The target was an ArsR family transcriptional regulator from Lachnotalea sp. AF33-28.

Target sequence: MECLINPIKCRIILQVQELEEATAKQLAVKLPDIPQATLYRYLNRLLKDGALEIVRENQVRGVAEKVYVIAESVILDAGEVLTERSGKLYMQMFMQYMMGFLKEFQEYTDRGDIDILHDGTGFSVVPVYATLKELEDAMTEIGGILKKLHSNPPSSERSLHSIGTIITPPKTCADPRGKEV

Starting minibinder sequence: SKEIKRLKKKLILLMFFVLKFMDIIENTDDEEEAEMAEEMAEEYQDQMMELLEELKEAIREERREREQ

A model of the two together, with the target as the first chain:
Amino acid sequence: MECLINPIKCRIILQVQELEEATAKQLAVKLPDIPQATLYRYLNRLLKDGALEIVRENQVRGVAEKVYVIAESVILDAGEVLTERSGKLYMQMFMQYMMGFLKEFQEYTDRGDIDILHDGTGFSVVPVYATLKELEDAMTEIGGILKKLHSNPPSSERSLHSIGTIITPPKTCADPRGKEV
Amino acid sequence: SKEIKRLKKKLILLMFFVLKFMDIIENTDDEEEAEMAEEMAEEYQDQMMELLEELKEAIREERREREQ
């Protein structure tokens, strides 16, 4: 499906997905910042683009009220694109994640008066052998700790830090007989 | 489950939107369009990260229920 993507189209498509079946009235309630005339214009464009379909028309006070859904072809087409490009997308997401940290460290080291021992910064890597359940349990505990820190209000005694957690994908080239340990 | 299927469809849409905005960034001569596309790609990448955690949680909960 060829779709001219813009922010308003994306917001409408996502809202229809959230409601599963949506009328223009329901969309206007959920997207109040979109003027009503604009909303109807975009709904007509999305029908022509094949992104939405009308599954029925209800009669409300003698006026036909259209019920919109996401066209099944959109989900199928998006799935085919993602099957081919999911690795590229995941790598781009990881690169943006890492570049955010790189920027913070570059800004820090450019100051010229840093104190690594007392500024609370650091990084390390620990190789581990773990089952998926063991990893999930560990990340749940770490998530709880980070959630507590995240709820701290700003104060003159607190500095803002970014804490990231990285678990690499499983390594693929190991001796099947367990020579890894 | 119906909830996991709904979350997967939303994830597919978000990933698709990010890829489309990245395509705009690569192909546009319009600086305003490129800036808009960069902002939208970043916004939907953030939503994807939140949704991935929600989806992992839903899958883990479904597995626990099967084991009871």

All structures and binding outcomes described here were estimated by computation, and none was measured.

The first round made the swap F17→T in the binder's first helix, where the phenylalanine lay against target residues I5, C10, I13 and L14. When this swap was introduced, predicted binding became far looser, and the starting design remained the parent. The variant could not be placed reliably on the target. Threonine was probably too small and polar to cover the hydrophobic patch that the ring had spanned.

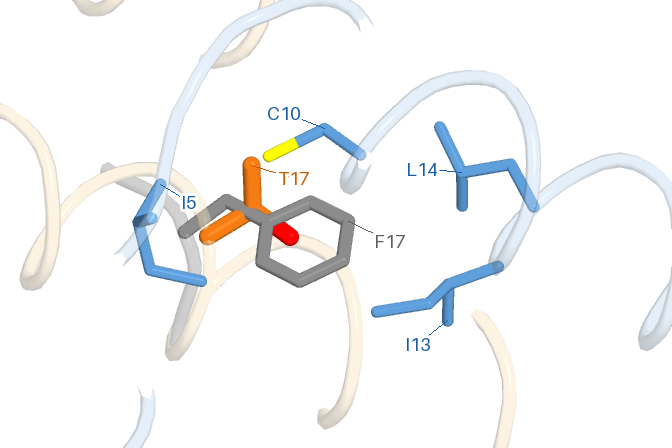
F17→T laid onto the parent's pose, with the old side chain gray, the new one orange, and target residues I5, C10, I13 and L14 blue. Here and below, any dashes link polar atoms that lie close in one sampled model; the discussion ignores those that don't recur across predictions.

Round two tested K10→P at a first-helix lysine that only grazed the target's Q17 and E18. Computed against the parent, the outcome was strongly negative for binding, and the swap was dropped. No dependable pose emerged. With so little contact to lose, the likelier cause was proline's tendency to break helices.

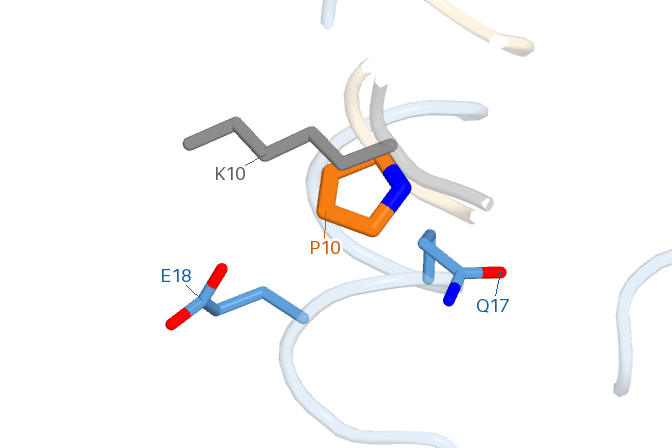
K10→P laid onto the parent's pose, beside target residues Q17 and E18.

In round three, R60→K replaced a second-helix arginine that rested against target E136. The swap yielded a binder predicted to be about equivalent to the parent, and was not kept. The lysine made no persistent contact with the target, which suggested that the arginine's contact contributed little.

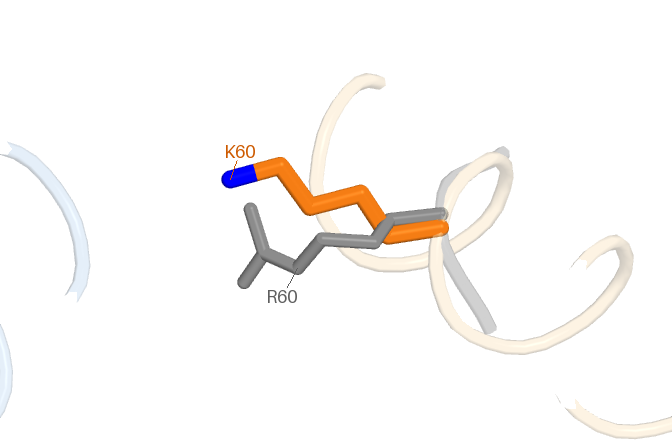
R60→K with the parent laid onto the new pose, and no target residue near enough to be drawn.

Round four made M40→Q in the second helix, where methionine touched target P7. On balance, predicted binding was essentially unaffected, and the parent stood. Glutamine also lay against P7, and binder D46 gained a hydrogen bond to target Q96. A neutral side chain of similar length apparently served as well as methionine.

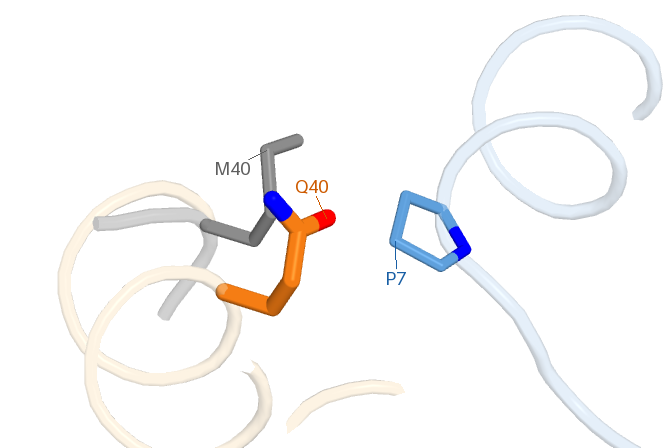
M40→Q beside target residue P7.

The fifth round, R6→Y, changed a first-helix arginine that formed a salt bridge with target E18. With tyrosine introduced, the expected binding was much looser, so arginine stayed. The variant had no well-defined placement. Losing a positive charge beside an acidic target residue was a plausible cause, although the ring's bulk may also have mattered.

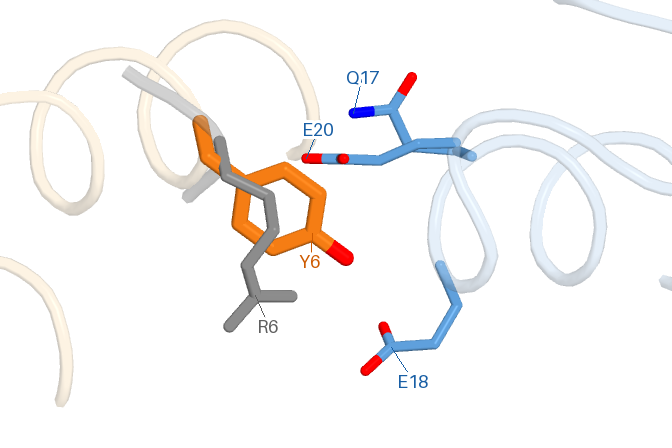
R6→Y laid onto the parent's pose, with target residues Q17, E18 and E20.

Round six returned to the binder methionine next to target P7 with M40→E. Relative to the parent, the computed effect on binding was sharply negative, and the swap was discarded. No reliable complex was obtained. Since the similarly shaped glutamine had been tolerated, the negative charge was the probable fault, being costly to shield from water against a proline ring.

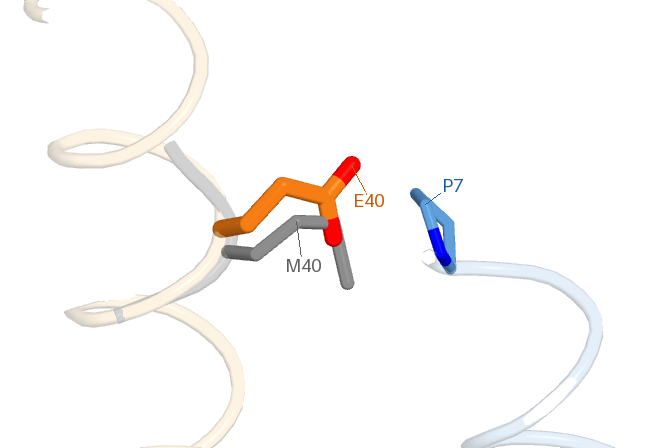
M40→E laid onto the parent's pose, next to target P7.

In round seven, Q45→I replaced a second-helix glutamine that was hydrogen-bonded to target Q96. Applied to the parent, it yielded a binder predicted to be tighter, which became the new parent. Isoleucine settled against the target's Q92, M93 and Q96. Elsewhere, binder L19 gained contact with target L82, and binder E42 met target Q96 through packing and a backbone hydrogen bond. Broader nonpolar contact seemed to outweigh the lost hydrogen bond.

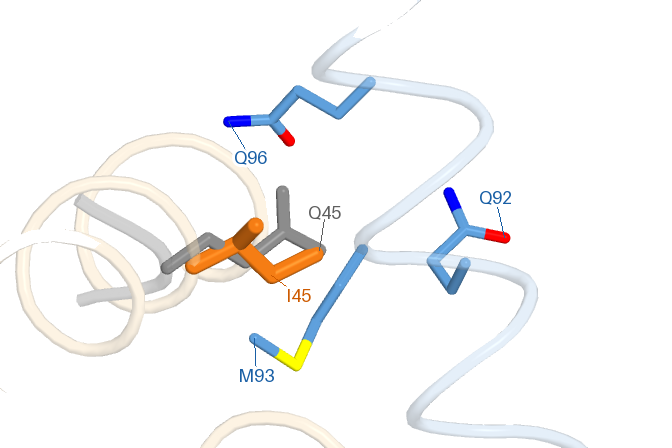
Q45→I among target residues Q92, M93 and Q96.

Round eight tested L13→K at a first-helix leucine nestled among target I13, Q17 and I75. The net result was far poorer predicted binding, and leucine was retained. The variant could not be positioned with confidence, plausibly because lysine brought a charge into a largely nonpolar site.

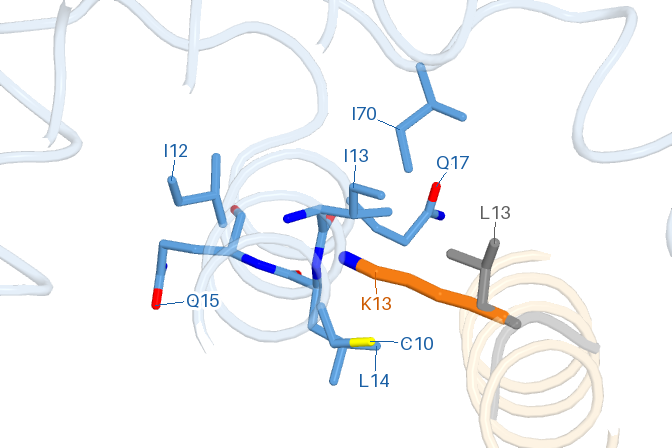
L13→K laid onto the parent's pose, with target residues C10, I12, I13, L14, Q15, Q17 and I70.

The ninth round made F17→E at the binder ring that, in this parent, covered target C10, I13 and L14. Once glutamate was introduced, modelled binding was far looser, and the parent was unchanged. No trustworthy pose was found. The swap presumably both removed the aromatic packing and set a charge against hydrophobic side chains.

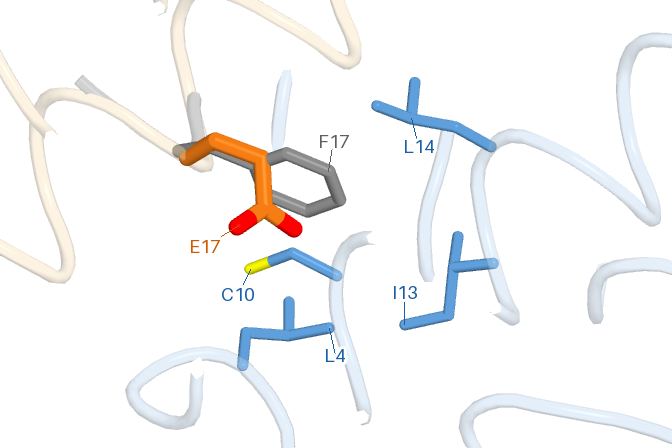
F17→E laid onto the parent's pose, with target residues L4, C10, I13 and L14.

Round ten examined L19→I in the first helix, where leucine contacted target L82 and R85. The computed comparison with the parent was roughly flat for binding, and the swap was not adopted. Isoleucine kept both contacts and also reached target V81 and L89. The additional neighbours brought no evident benefit, so either aliphatic shape appeared adequate.

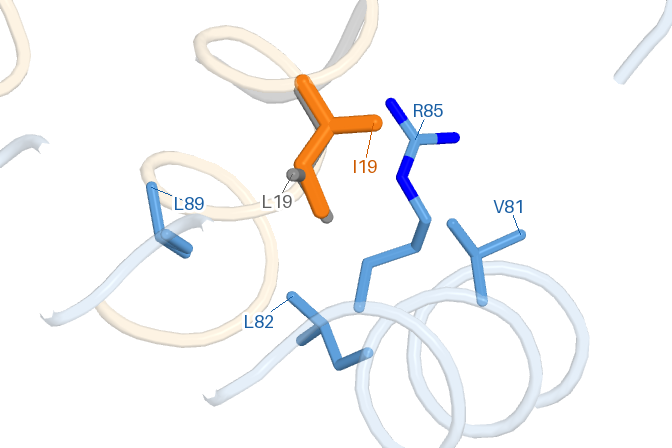
L19→I with target residues V81, L82, R85 and L89.

In round eleven, F17→S again replaced the binder phenylalanine facing target C10, I13 and L14. This yielded a much looser binder in the prediction and was set aside. The serine variant likewise lacked a reliable placement. Threonine, glutamate and serine had now fared alike, which pointed to loss of the large hydrophobic ring as the shared cause.

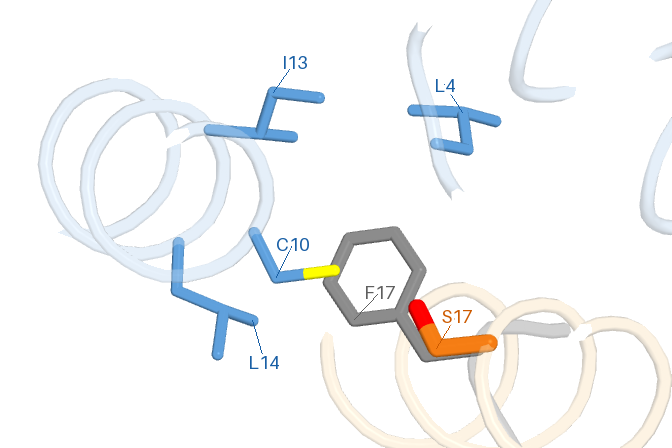
F17→S laid onto the parent's pose, near target residues L4, C10, I13 and L14.

Round twelve combined K9→M and D23→E in the first helix. The lysine had leaned on target Q17, and the aspartate had formed a salt bridge with target R85. Overall, predicted binding was little affected, and neither swap was carried forward. Methionine touched target Q17 and I75, whereas glutamate only brushed R85. Binder L13 lost contact with target I75, and binder L19 with target L82. Gains and losses may have cancelled, but neither swap was tested alone.

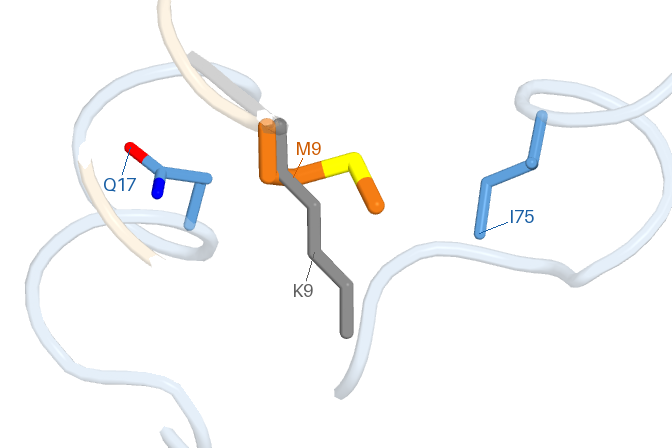
K9→M with target residues Q17 and I75.

Round thirteen paired L13→A in the first helix with E42→F in the second. The leucine had contacted target I13, Q17 and I75, while the glutamate had lain against target Q96, with a backbone hydrogen bond between them. When both swaps were introduced, predicted binding loosened greatly, and the parent was kept. No dependable pose was available to apportion the loss. Alanine may have left a cavity, consistent with the earlier sensitivity of this position to lysine, but the new phenylalanine could also have interfered.

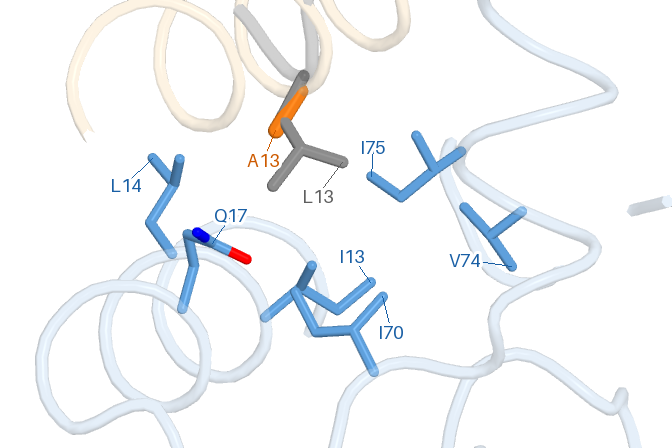
L13→A laid onto the parent's pose, with target residues I13, L14, Q17, I70, V74 and I75.

Round fourteen made K10→R and M48→S together. The first-helix lysine had scarcely reached target E18, and the second-helix methionine had rested on target L89 and M93. Computed against the parent, the outcome was positive for binding, and this variant became the parent. Arginine lay along target L14 and Q17, hydrogen-bonding to Q17 and to the backbone of L14. Serine only skimmed target M93, which binder M15 now contacted. Arginine's longer reach and multiple hydrogen-bond donors offered a plausible explanation, although the contributions of the two swaps were not separated.

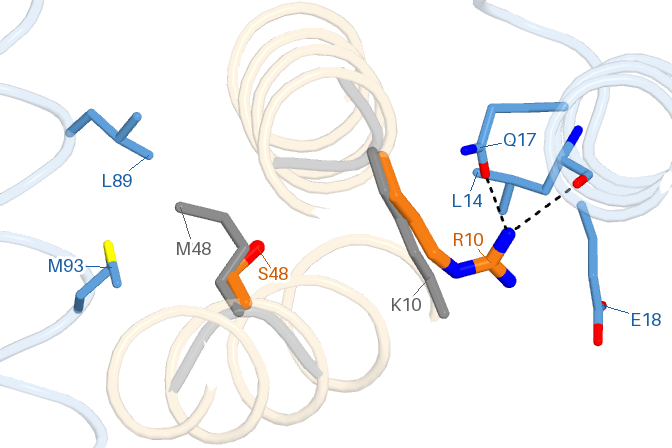
K10→R and M48→S with target residues L14, Q17, E18, L89 and M93.

Round fifteen applied M40→E to the new parent, whose methionine still sat against target P7. The swap yielded a binder predicted to be far looser and was rejected. Again the complex could not be modelled reliably, suggesting that the gains elsewhere did not compensate for a negative charge here.

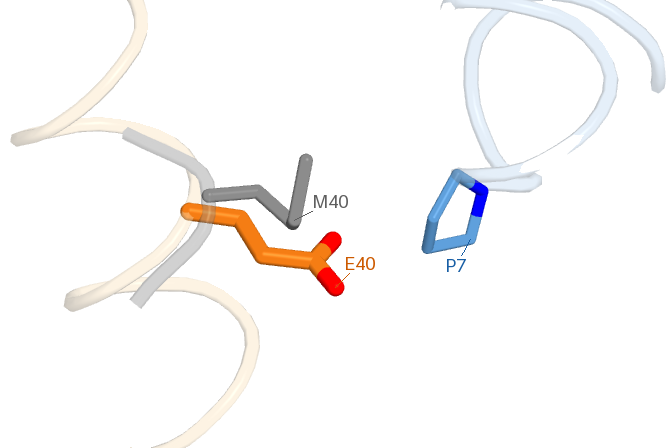
M40→E laid onto the new parent's pose, beside target P7.

The best design overall came from round fourteen and carried K10→R, Q45→I and M48→S. It was predicted to bind far better than the starting design, and its interface was modelled with confidence.

Final sequence: SKEIKRLKKRLILLMFFVLKFMDIIENTDDEEEAEMAEEMAEEYIDQSMELLEELKEAIREERREREQ

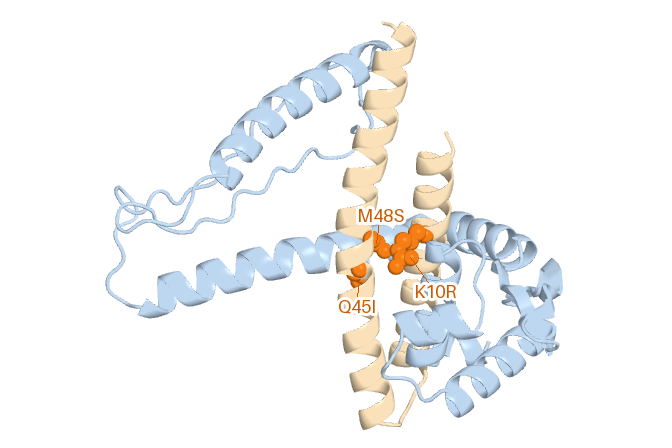
The whole final complex, with the target pale blue, the binder pale orange, and the side chains that differ from the start as orange spheres.

Taken together, the predictions favored a hydrophobic face on the binder's first helix, with a large ring at position 17 over target C10, I13 and L14, and leucine at 13 against target I13, Q17 and I75. Either leucine or isoleucine served at 19. Beside this face they favored arginine at 6, which in the final model formed a salt bridge with target E20, and a hydrogen-bonding arginine at 10, tested only together with serine at 48. On the second helix they favored isoleucine at 45, against target M93 and Q96, and an uncharged methionine or glutamine at 40, while position 60 accepted either arginine or lysine. The binder substitutions they disfavored were small polar or acidic residues at 17, lysine at 13, glutamate at 40, tyrosine at 6, proline at 10, and the combination of alanine at 13 with phenylalanine at 42.